# Design review: a nanobody against an ImmA/IrrE family metallo-endopeptidase

The nanobody covers a largely helical surface of its target, an ImmA/IrrE family metallo-endopeptidase from Lactiplantibacillus. The patch mixes nonpolar and charged side chains and takes in the target's amino terminus. All structures and outcomes here reflect a computed view of the interface, with nothing measured at the bench.

Target sequence: MKYSELYSQGFIKKLNEINDVPGIDENQSVPSDYIDVEDMLKKLGFTALKQDLQTSCSDAKDNVITIDATENKDRQRLIMAHELGHVFYRKRNAKRNDPFDGYSSKQCSSEVFANAFATQLLMPKLLVKGHVTQVIDDLGIDTNKISADEYDRIVSKTAKIMIVSKQAMDYRISKLKIFVPMGE

Starting nanobody: QVQLQESGGGLVQAGGSLRLSCAASGRNIFLPIMGWFRQAPGKEREFVAAINALRGTTNYADSVKGRFTISRDNAKNTVYLQMNSLKPEDTAVYYCAASGREVTPSEAKYWGQGTQVTVSS

Modelled complex:
């Protein structure tokens, strides 16, 4: 699938505008089963600086995103996406000319936005749905009657494919309502 | 429930072209593998073409390579088969098929009703 098919219209263009670079070709096919956020950062003009952080507080300043090298890959990728979310939020708000826009909820809105941004960037709807369908068929699961153990296996395998934590994938699958109970 | 709806079949002269479409509708599901099979009278159903939306790959039967092109609109969950340089041997009922795994000749989970393609000499 292409980047333009995974995200909302104009989203990739807005990412490219952060540093005014050619950036990501939205018509490019995603080269893997997961979103390569580190590659995206490089194309957008960021440097991912990996350091051993004792009391980690990731940060994005002067196009450098600092990542704790001692974290596992799932966590590092989540942090990269989260910090990109902060940068995107700040650039978007800095262009607004409304003196009340974002004024009353700056910090709280920024963290909530960055968490939602990271989730949606790493786990776009169509890609998640496609991998879930593939995992269901590979495991031979009957979608009319999914047990708790089968659900857990679907979430775990899909999380591994997309290189995210099981908890993050469980949250995303729930939010997308992929497995709505039949009693609905 | 997932439903596959084919369209675009009909009668065409040899050497002509047709474009088949198949739209998937139903529950909140994305079908990563979509493709086409065909069945001529008195023959077994045979594979024609498939597209894997997750990998962006296509696969064709040898008998249609270079003449047929499969494509997909992932947002509409719709697959297309562009059929060029049609021959009388291409006369068949064309079935849309979909799966969560790679489409092999025997393992598609969802099937359309079929659309007739008739190629006259």
């Amino acid at each position: 699938m292409k980047y333009s098919e995974l995200y909302s219209q104009g989203f990739i263009k807005k990412l490219n505008e952060i540093n005014d670079v050619p950036g990501i070709d939205e018509n490019q096919s995603v080269p893997s089963d997961y979103i390569d956020v580190e590659d995206m950062l490089k194309k957008l003009g960021f440097t991912a600086l990996k350091q051993d952080l004792q009391t980690s507080c990731s940060d994005a300043k002067d196009n450098v995103i600092t990542i704790d090298a001692t974290e596992n890959k799932d966590r590092q990728r989540l942090i990269m996406a989260h910090e990109l979310g902060h940068v995107f939020y700040r650039k978007r708000n800095a262009k607004r000319n409304d003196p009340f826009d974002g004024y009353s909820s700056k910090q709280c809105s920024s963290e909530v936005f960055a968490n939602a941004f990271a989730t949606q960037l790493l786990m776009p709807k169509l890609l998640v749905k496609g991998h879930v369908t593939q995992v269901i068929d590979d495991l031979g699961i009957d979608t009319n009657k999914i047990s708790a153990d089968e659900y857990d296996r679907i979430v775990s395998k899909t999380a591994k494919i997309m290189i995210v934590s099981k908890q993050a994938m469980d949250y995303r699958i729930s939010k997308l309502k992929i497995f709505v109970p039949m009693g609905e | 429930q997932v439903q596959l709806q084919e369209s675009g079949g009909g009668l065409v002269q040899a050497g002509g072209s047709l474009r088949l479409s198949c739209a998937a509708s139903g529950r909140n599901i994305f079908l990563p593998i979509m493709g086409w099979f065909r069945q001529a009278p008195g023959k077994e159903r045979e594979f024609v073409a498939a597209i894997n939306a997750l990998r962006g790959t296509t696969n064709y039967a040898d008998s249609v390579k270079g003449r047929f092109t499969i494509s997909r609109d992932n947002a509409k969950n719709t697959v297309y088969l562009q059929m060029n340089s049609l021959k009388p041997e291409d006369t068949a009922v064309y079935y849309c098929a979909a799966s969560g795994r790679e489409v092999t000749p025997s393992e598609a989970k969802y099937w359309g009703q079929g659309t007739q393609v008739t190629v006259s000499s």

Numbering runs sequentially along each chain, without an antibody scheme. In the binder's CDR1, Asn28 hydrogen-bonds to target Lys129, while Phe30 and Pro32 lie against target Gly130. In CDR2, Ala53 and Leu54 meet target Met1 and His131, respectively, and framework Asn74 bonds to target Glu5. In CDR3, Gly100 and Lys109 engage target Asp137. Each variant is built on, and compared with, the best design so far, called the incumbent.

## 1. V103L and Y110R

Neither Val103 nor Tyr110, both in CDR3, keeps steady contact with the target. Where V103L and Y110R are made, this binder's predicted affinity climbs sharply, and the variant becomes the incumbent.

Binder Arg110 forms a salt bridge with target Asp137, while Leu103 finds no lasting partner. Binder Lys109 loses its own bridge to that aspartate, and Leu54 its packing against target His131. Arginine's broad guanidinium group may hold the carboxylate better, though the two mutations are not tested separately.

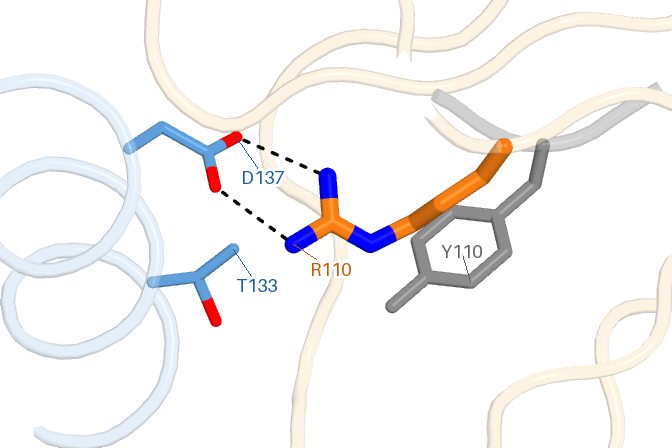
Y110R beside target Thr133 and Asp137, with the old side chain gray, the new one orange and target residues blue. Dashes in these pictures mark polar contacts in a single prediction; a bond that most other predictions lack is treated as absent in the text.

## 2. G56F and R101I

Gly56 in CDR2 grazes target Met1, while Arg101 in CDR3 lies against target Asp137 and Asp138, forming a salt bridge with the latter. The predicted effect of G56F and R101I on binding: probable severe impairment. The incumbent stays.

The variant cannot be placed reliably. Isoleucine cannot pair with an acidic surface, which is a plausible cause, although the bulk of binder Phe56 may contribute.

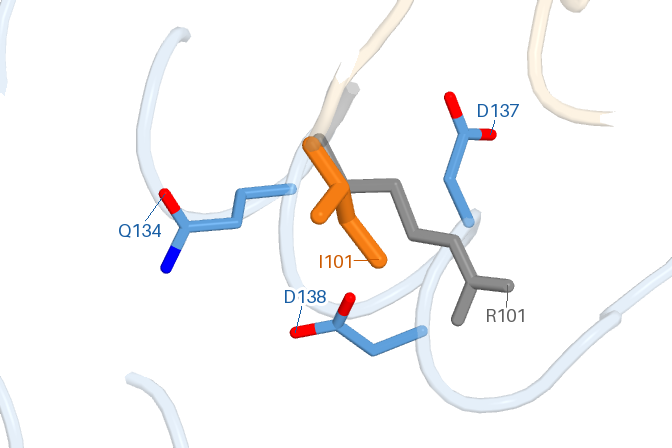
R101I, overlaid on the earlier pose, with target Gln134, Asp137 and Asp138.

## 3. R27L, F30Y and P32N

In CDR1, Arg27 touches target Met182, and Pro32 rests on target Gly130 and Thr133. Binder Phe30 nestles among target Met1, Leu126, Lys129 and Gly130, with a backbone hydrogen bond to Thr133. It seems that R27L, F30Y and P32N, placed in the incumbent, are highly unfavorable to modelled binding, and they are dropped.

No dependable pose emerges. Tyrosine's hydroxyl and asparagine's amide may be costly to bury, and losing proline may loosen the loop.

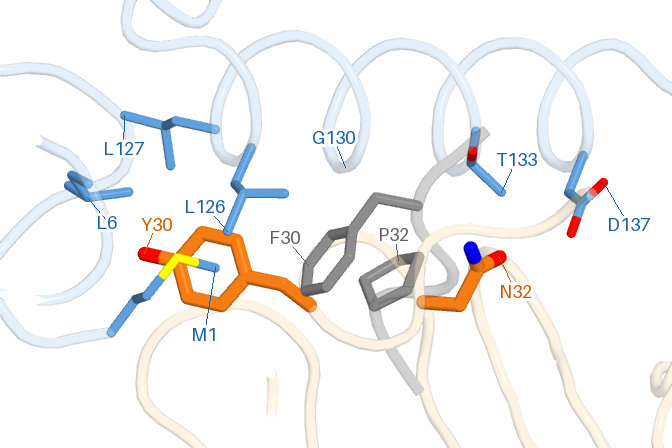
F30Y and P32N, overlaid on the earlier pose, with target residues including Met1, Leu126, Gly130 and Thr133.

## 4. I29V, I33A and K109R

In CDR1, Ile29 leans on target Thr133 and Ile33 has no stable contact; Lys109 in CDR3 skims target Gly140. With I29V, I33A and K109R, the binder may well bind more avidly, according to the prediction, and this variant becomes the incumbent.

Binder Val29 only brushes target Thr133, as Arg109 does target Asp137. Elsewhere, binder Leu54 and Asn74 gain packing against target His131 and Met1, respectively. The loops may settle differently, but the mutated residues' own contacts do not explain the gain.

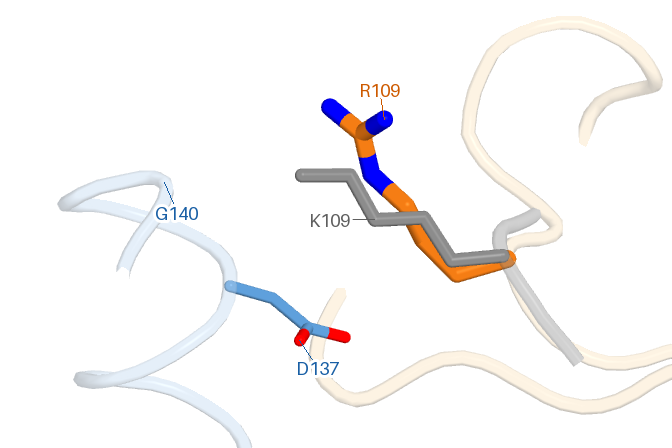
K109R with target Asp137 and Gly140.

## 5. N28Q and G100V

Asn28 in CDR1 lies against target Lys129 and hydrogen-bonds to it and to the backbone of target Leu176 and Lys177. Gly100 in CDR3 bonds through its backbone to target Asp137. Where N28Q and G100V are made, predicted affinity falls steeply, so the incumbent holds.

The binder's placement becomes uncertain. Glutamine may be too long for asparagine's hydrogen bonds, and valine may distort a backbone shape that glycine allows.

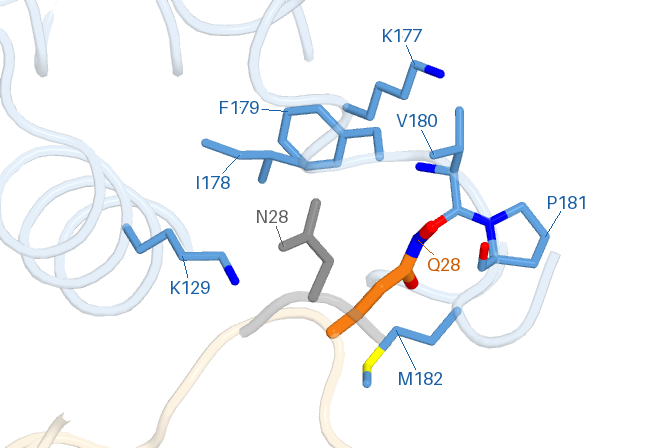
N28Q with target Lys129 and the stretch from Lys177 to Met182.

## 6. N28I and E102R

Binder Asn28 bonds to target Lys129, Leu176 and Lys177, whereas Glu102 in CDR3 has no regular partner. The computed verdict on N28I and E102R: probable major impairment. Neither is kept.

Binder Ile28 sits against target Ile178 and Phe179, and Arg102 makes no steady contact. The new nonpolar packing appears to be a poor trade for the amide's hydrogen bonds, though the charge reversal could also matter.

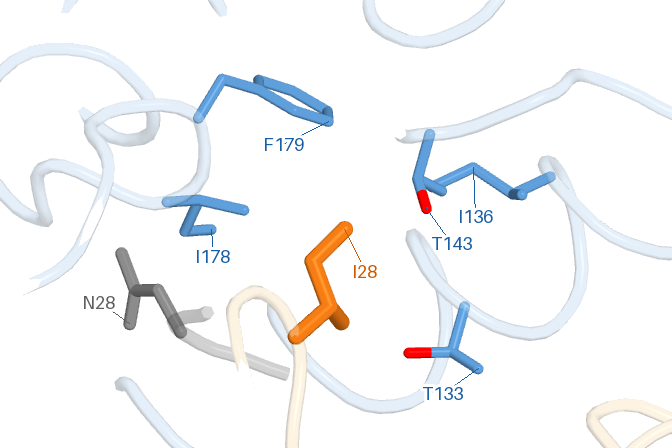
N28I, with the old binder overlaid on the new pose, near target residues including Ile178 and Phe179.

## 7. R55G, S99G and R110Y

Arg55 in CDR2 lightly touches target Gln134. In CDR3, Ser99 grazes target Asp137 and Arg110 forms a salt bridge with it. It seems that R55G, S99G and R110Y are very unfavorable to predicted binding, and the incumbent stands.

No trustworthy arrangement results. Restoring tyrosine removes the charge needed for the bridge, a likely cost, and the new glycines may make their loops too flexible.

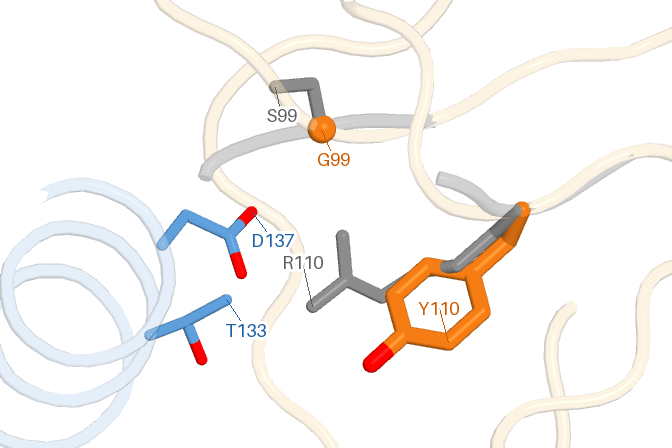
R110Y and S99G, overlaid on the earlier pose, with target Thr133 and Asp137.

## 8. R101G, R109I and R110T

In CDR3, Arg101 pairs with target Asp138 and Arg110 with target Asp137, which binder Arg109 just reaches. With R101G, R109I and R110T, the binder is expected to bind far less avidly, and the variant is set aside.

Its position on the target is unresolved. Removing these positive charges together probably strips away much of the loop's attraction to the aspartates.

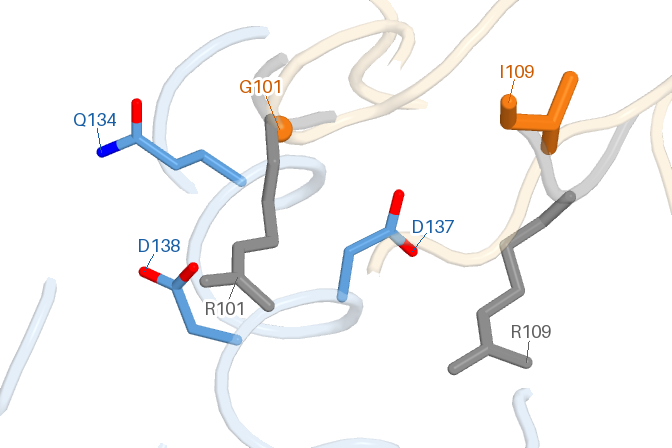
R101G and R109I, overlaid on the earlier pose, with target Gln134, Asp137 and Asp138.

## 9. P32L and S99T

Binder Pro32 rests on target Gly130 and Thr133, and Ser99 has marginal contact with target Asp137. Where P32L and S99T are made, computed affinity drops a long way, leaving the incumbent in place.

The binder adopts a different pose, in which neither new residue holds a contact. Compact proline may fit the helix face in a way that leucine cannot, though threonine's branching could also disturb CDR3.

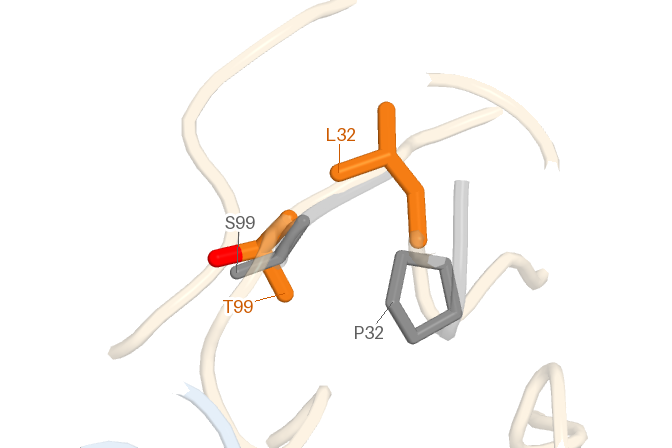
P32L and S99T, with the old binder overlaid on the new pose and no target residue near enough to draw.

## 10. R55M and R101N

Binder Arg55 skims target Gln134, while Arg101 lies along target Asp137 and bridges to Asp138. The forecast for R55M and R101N on this target: probable heavy impairment. Both are discarded.

The complex has no convincing geometry. Asparagine is polar but short and neutral, so the result is consistent with binder position 101 needing reach and charge.

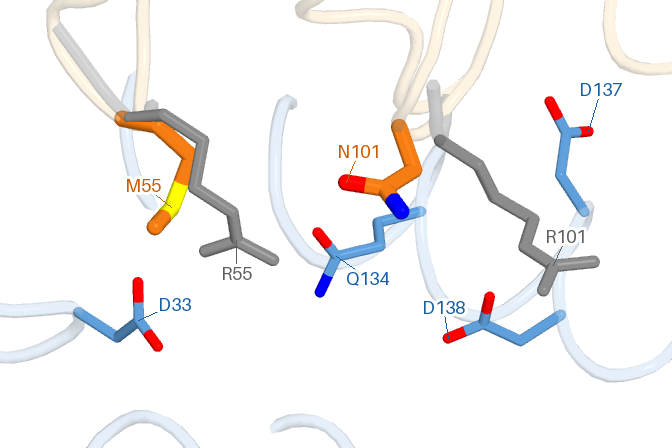
R101N and R55M, overlaid on the earlier pose, with target Asp33, Gln134, Asp137 and Asp138.

## 11. L54G and G100V

Leu54 in CDR2 covers target Gly130 and His131, and the backbone of binder Gly100 bonds to target Asp137. It seems that L54G and G100V are strongly unfavorable to modelled binding, so the incumbent remains.

No reliable contacts can be assigned. Losing leucine's packing is a plausible cost, but G100V also appears in variant 5 and could account for the drop itself.

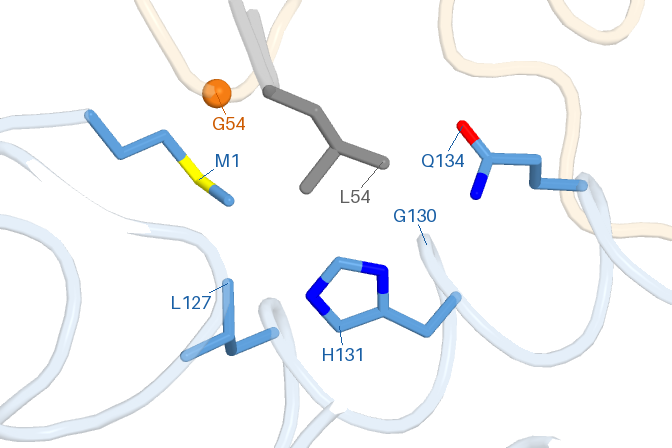
L54G, overlaid on the earlier pose, with target residues including Gly130 and His131.

## 12. R27D, L54F and R101I

In the incumbent, Arg27 lies against target Val180, Leu54 against target Gly130 and His131, and Arg101 against target Asp137 and Asp138. With R27D, L54F and R101I, the prediction is that the binder may well hold the target much less avidly. None is carried forward.

The docking is indeterminate. Losing the salt bridge to target Asp138 may be explanation enough, so the effects of the aromatic ring and the added acid remain unclear.

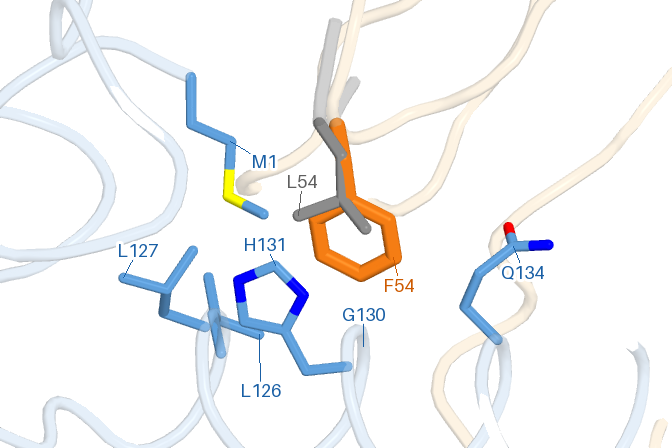
L54F with target residues including Leu127, Gly130 and His131.

## 13. L54W, R101A and R110E

Binder Leu54 contacts target Gly130 and His131, while Arg101 and Arg110 bridge to target Asp138 and Asp137. Where L54W, R101A and R110E are made, expected affinity plunges, and the incumbent is retained.

No credible pose is found. Neither bridge can form, glutamate probably repels the aspartates, and tryptophan may crowd the helix.

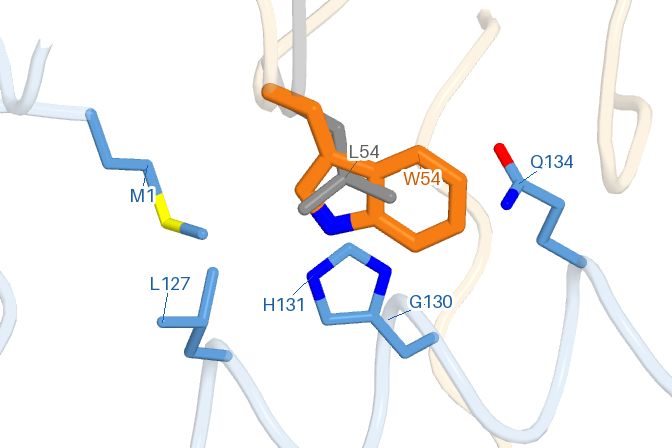
L54W, overlaid on the earlier pose, with target residues including Gly130, His131 and Gln134.

## 14. A53D and R110Y

Ala53 in CDR2 shares a backbone-to-backbone hydrogen bond with target Met1, and binder Arg110 pairs with target Asp137. A53D and R110Y, as modelled on the target: probable serious impairment. The incumbent is unchanged.

The binding mode is left in doubt. As in variant 7, giving up the salt bridge is a likely cause, and the new aspartate may be hard to accommodate so near the target.

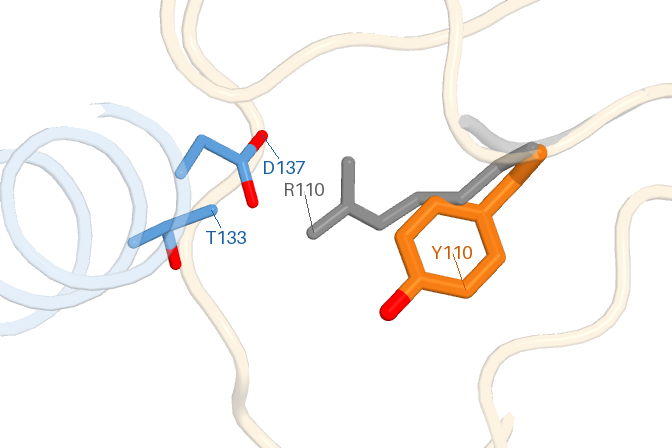
R110Y, overlaid on the earlier pose, with target Thr133 and Asp137.

## 15. S99H and G100A

In CDR3, Ser99 brushes target Asp137 and Gly100 bonds to it through the backbone. It seems that S99H and G100A are deeply unfavorable to predicted binding, and they are not adopted.

The variant has no well-defined placement. Even a methyl group may upset the glycine's close approach, or histidine may be too large beside it.

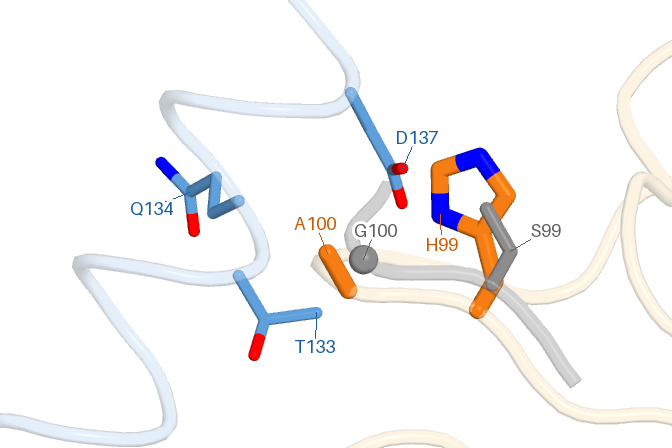
G100A and S99H with target Thr133, Gln134 and Asp137.

## The resulting design

The best design overall is variant 4, which carries I29V, I33A, V103L, K109R and Y110R. It is predicted to bind far better than the starting nanobody, with moderate confidence in its modelled interface.

Final sequence: QVQLQESGGGLVQAGGSLRLSCAASGRNVFLPAMGWFRQAPGKEREFVAAINALRGTTNYADSVKGRFTISRDNAKNTVYLQMNSLKPEDTAVYYCAASGRELTPSEARRWGQGTQVTVSS

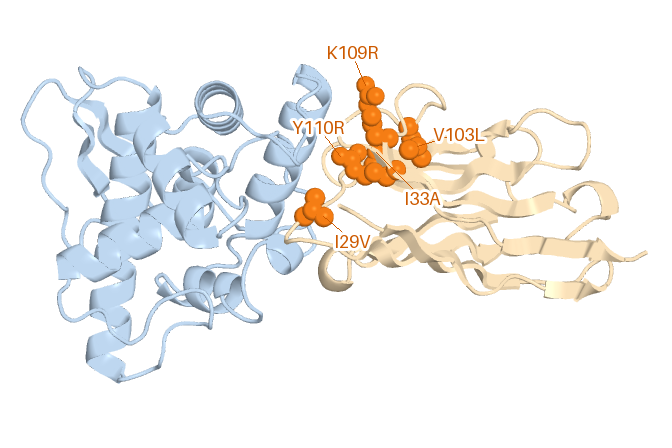
The whole final complex, with the target pale blue, the binder pale orange and side chains that differ from the start as orange spheres.

## What this target wants from a binder

The predictions favor long, positive side chains facing the target's acidic pair: binder Arg110 at target Asp137 and binder Arg101 at target Asp138. Beside them, they favor glycine at binder position 100, whose backbone also reaches target Asp137.

Around target Gly130, they favor close nonpolar packing from binder Phe30, Pro32 and Leu54. Hydrogen bonds secure the edges, with the short amide of binder Asn28 meeting target Lys129, Leu176 and Lys177, the backbone of binder Ala53 meeting target Met1, and binder Asn74, never varied, meeting target Glu5.

The predictions argue against removing either bridging arginine, enlarging binder Gly100, replacing binder Asn28, or altering the size or polarity of the packing residues. Every variant combines mutations, so these preferences are inferences, best supported for the two arginines, whose loss accompanies a large predicted decline in many different combinations.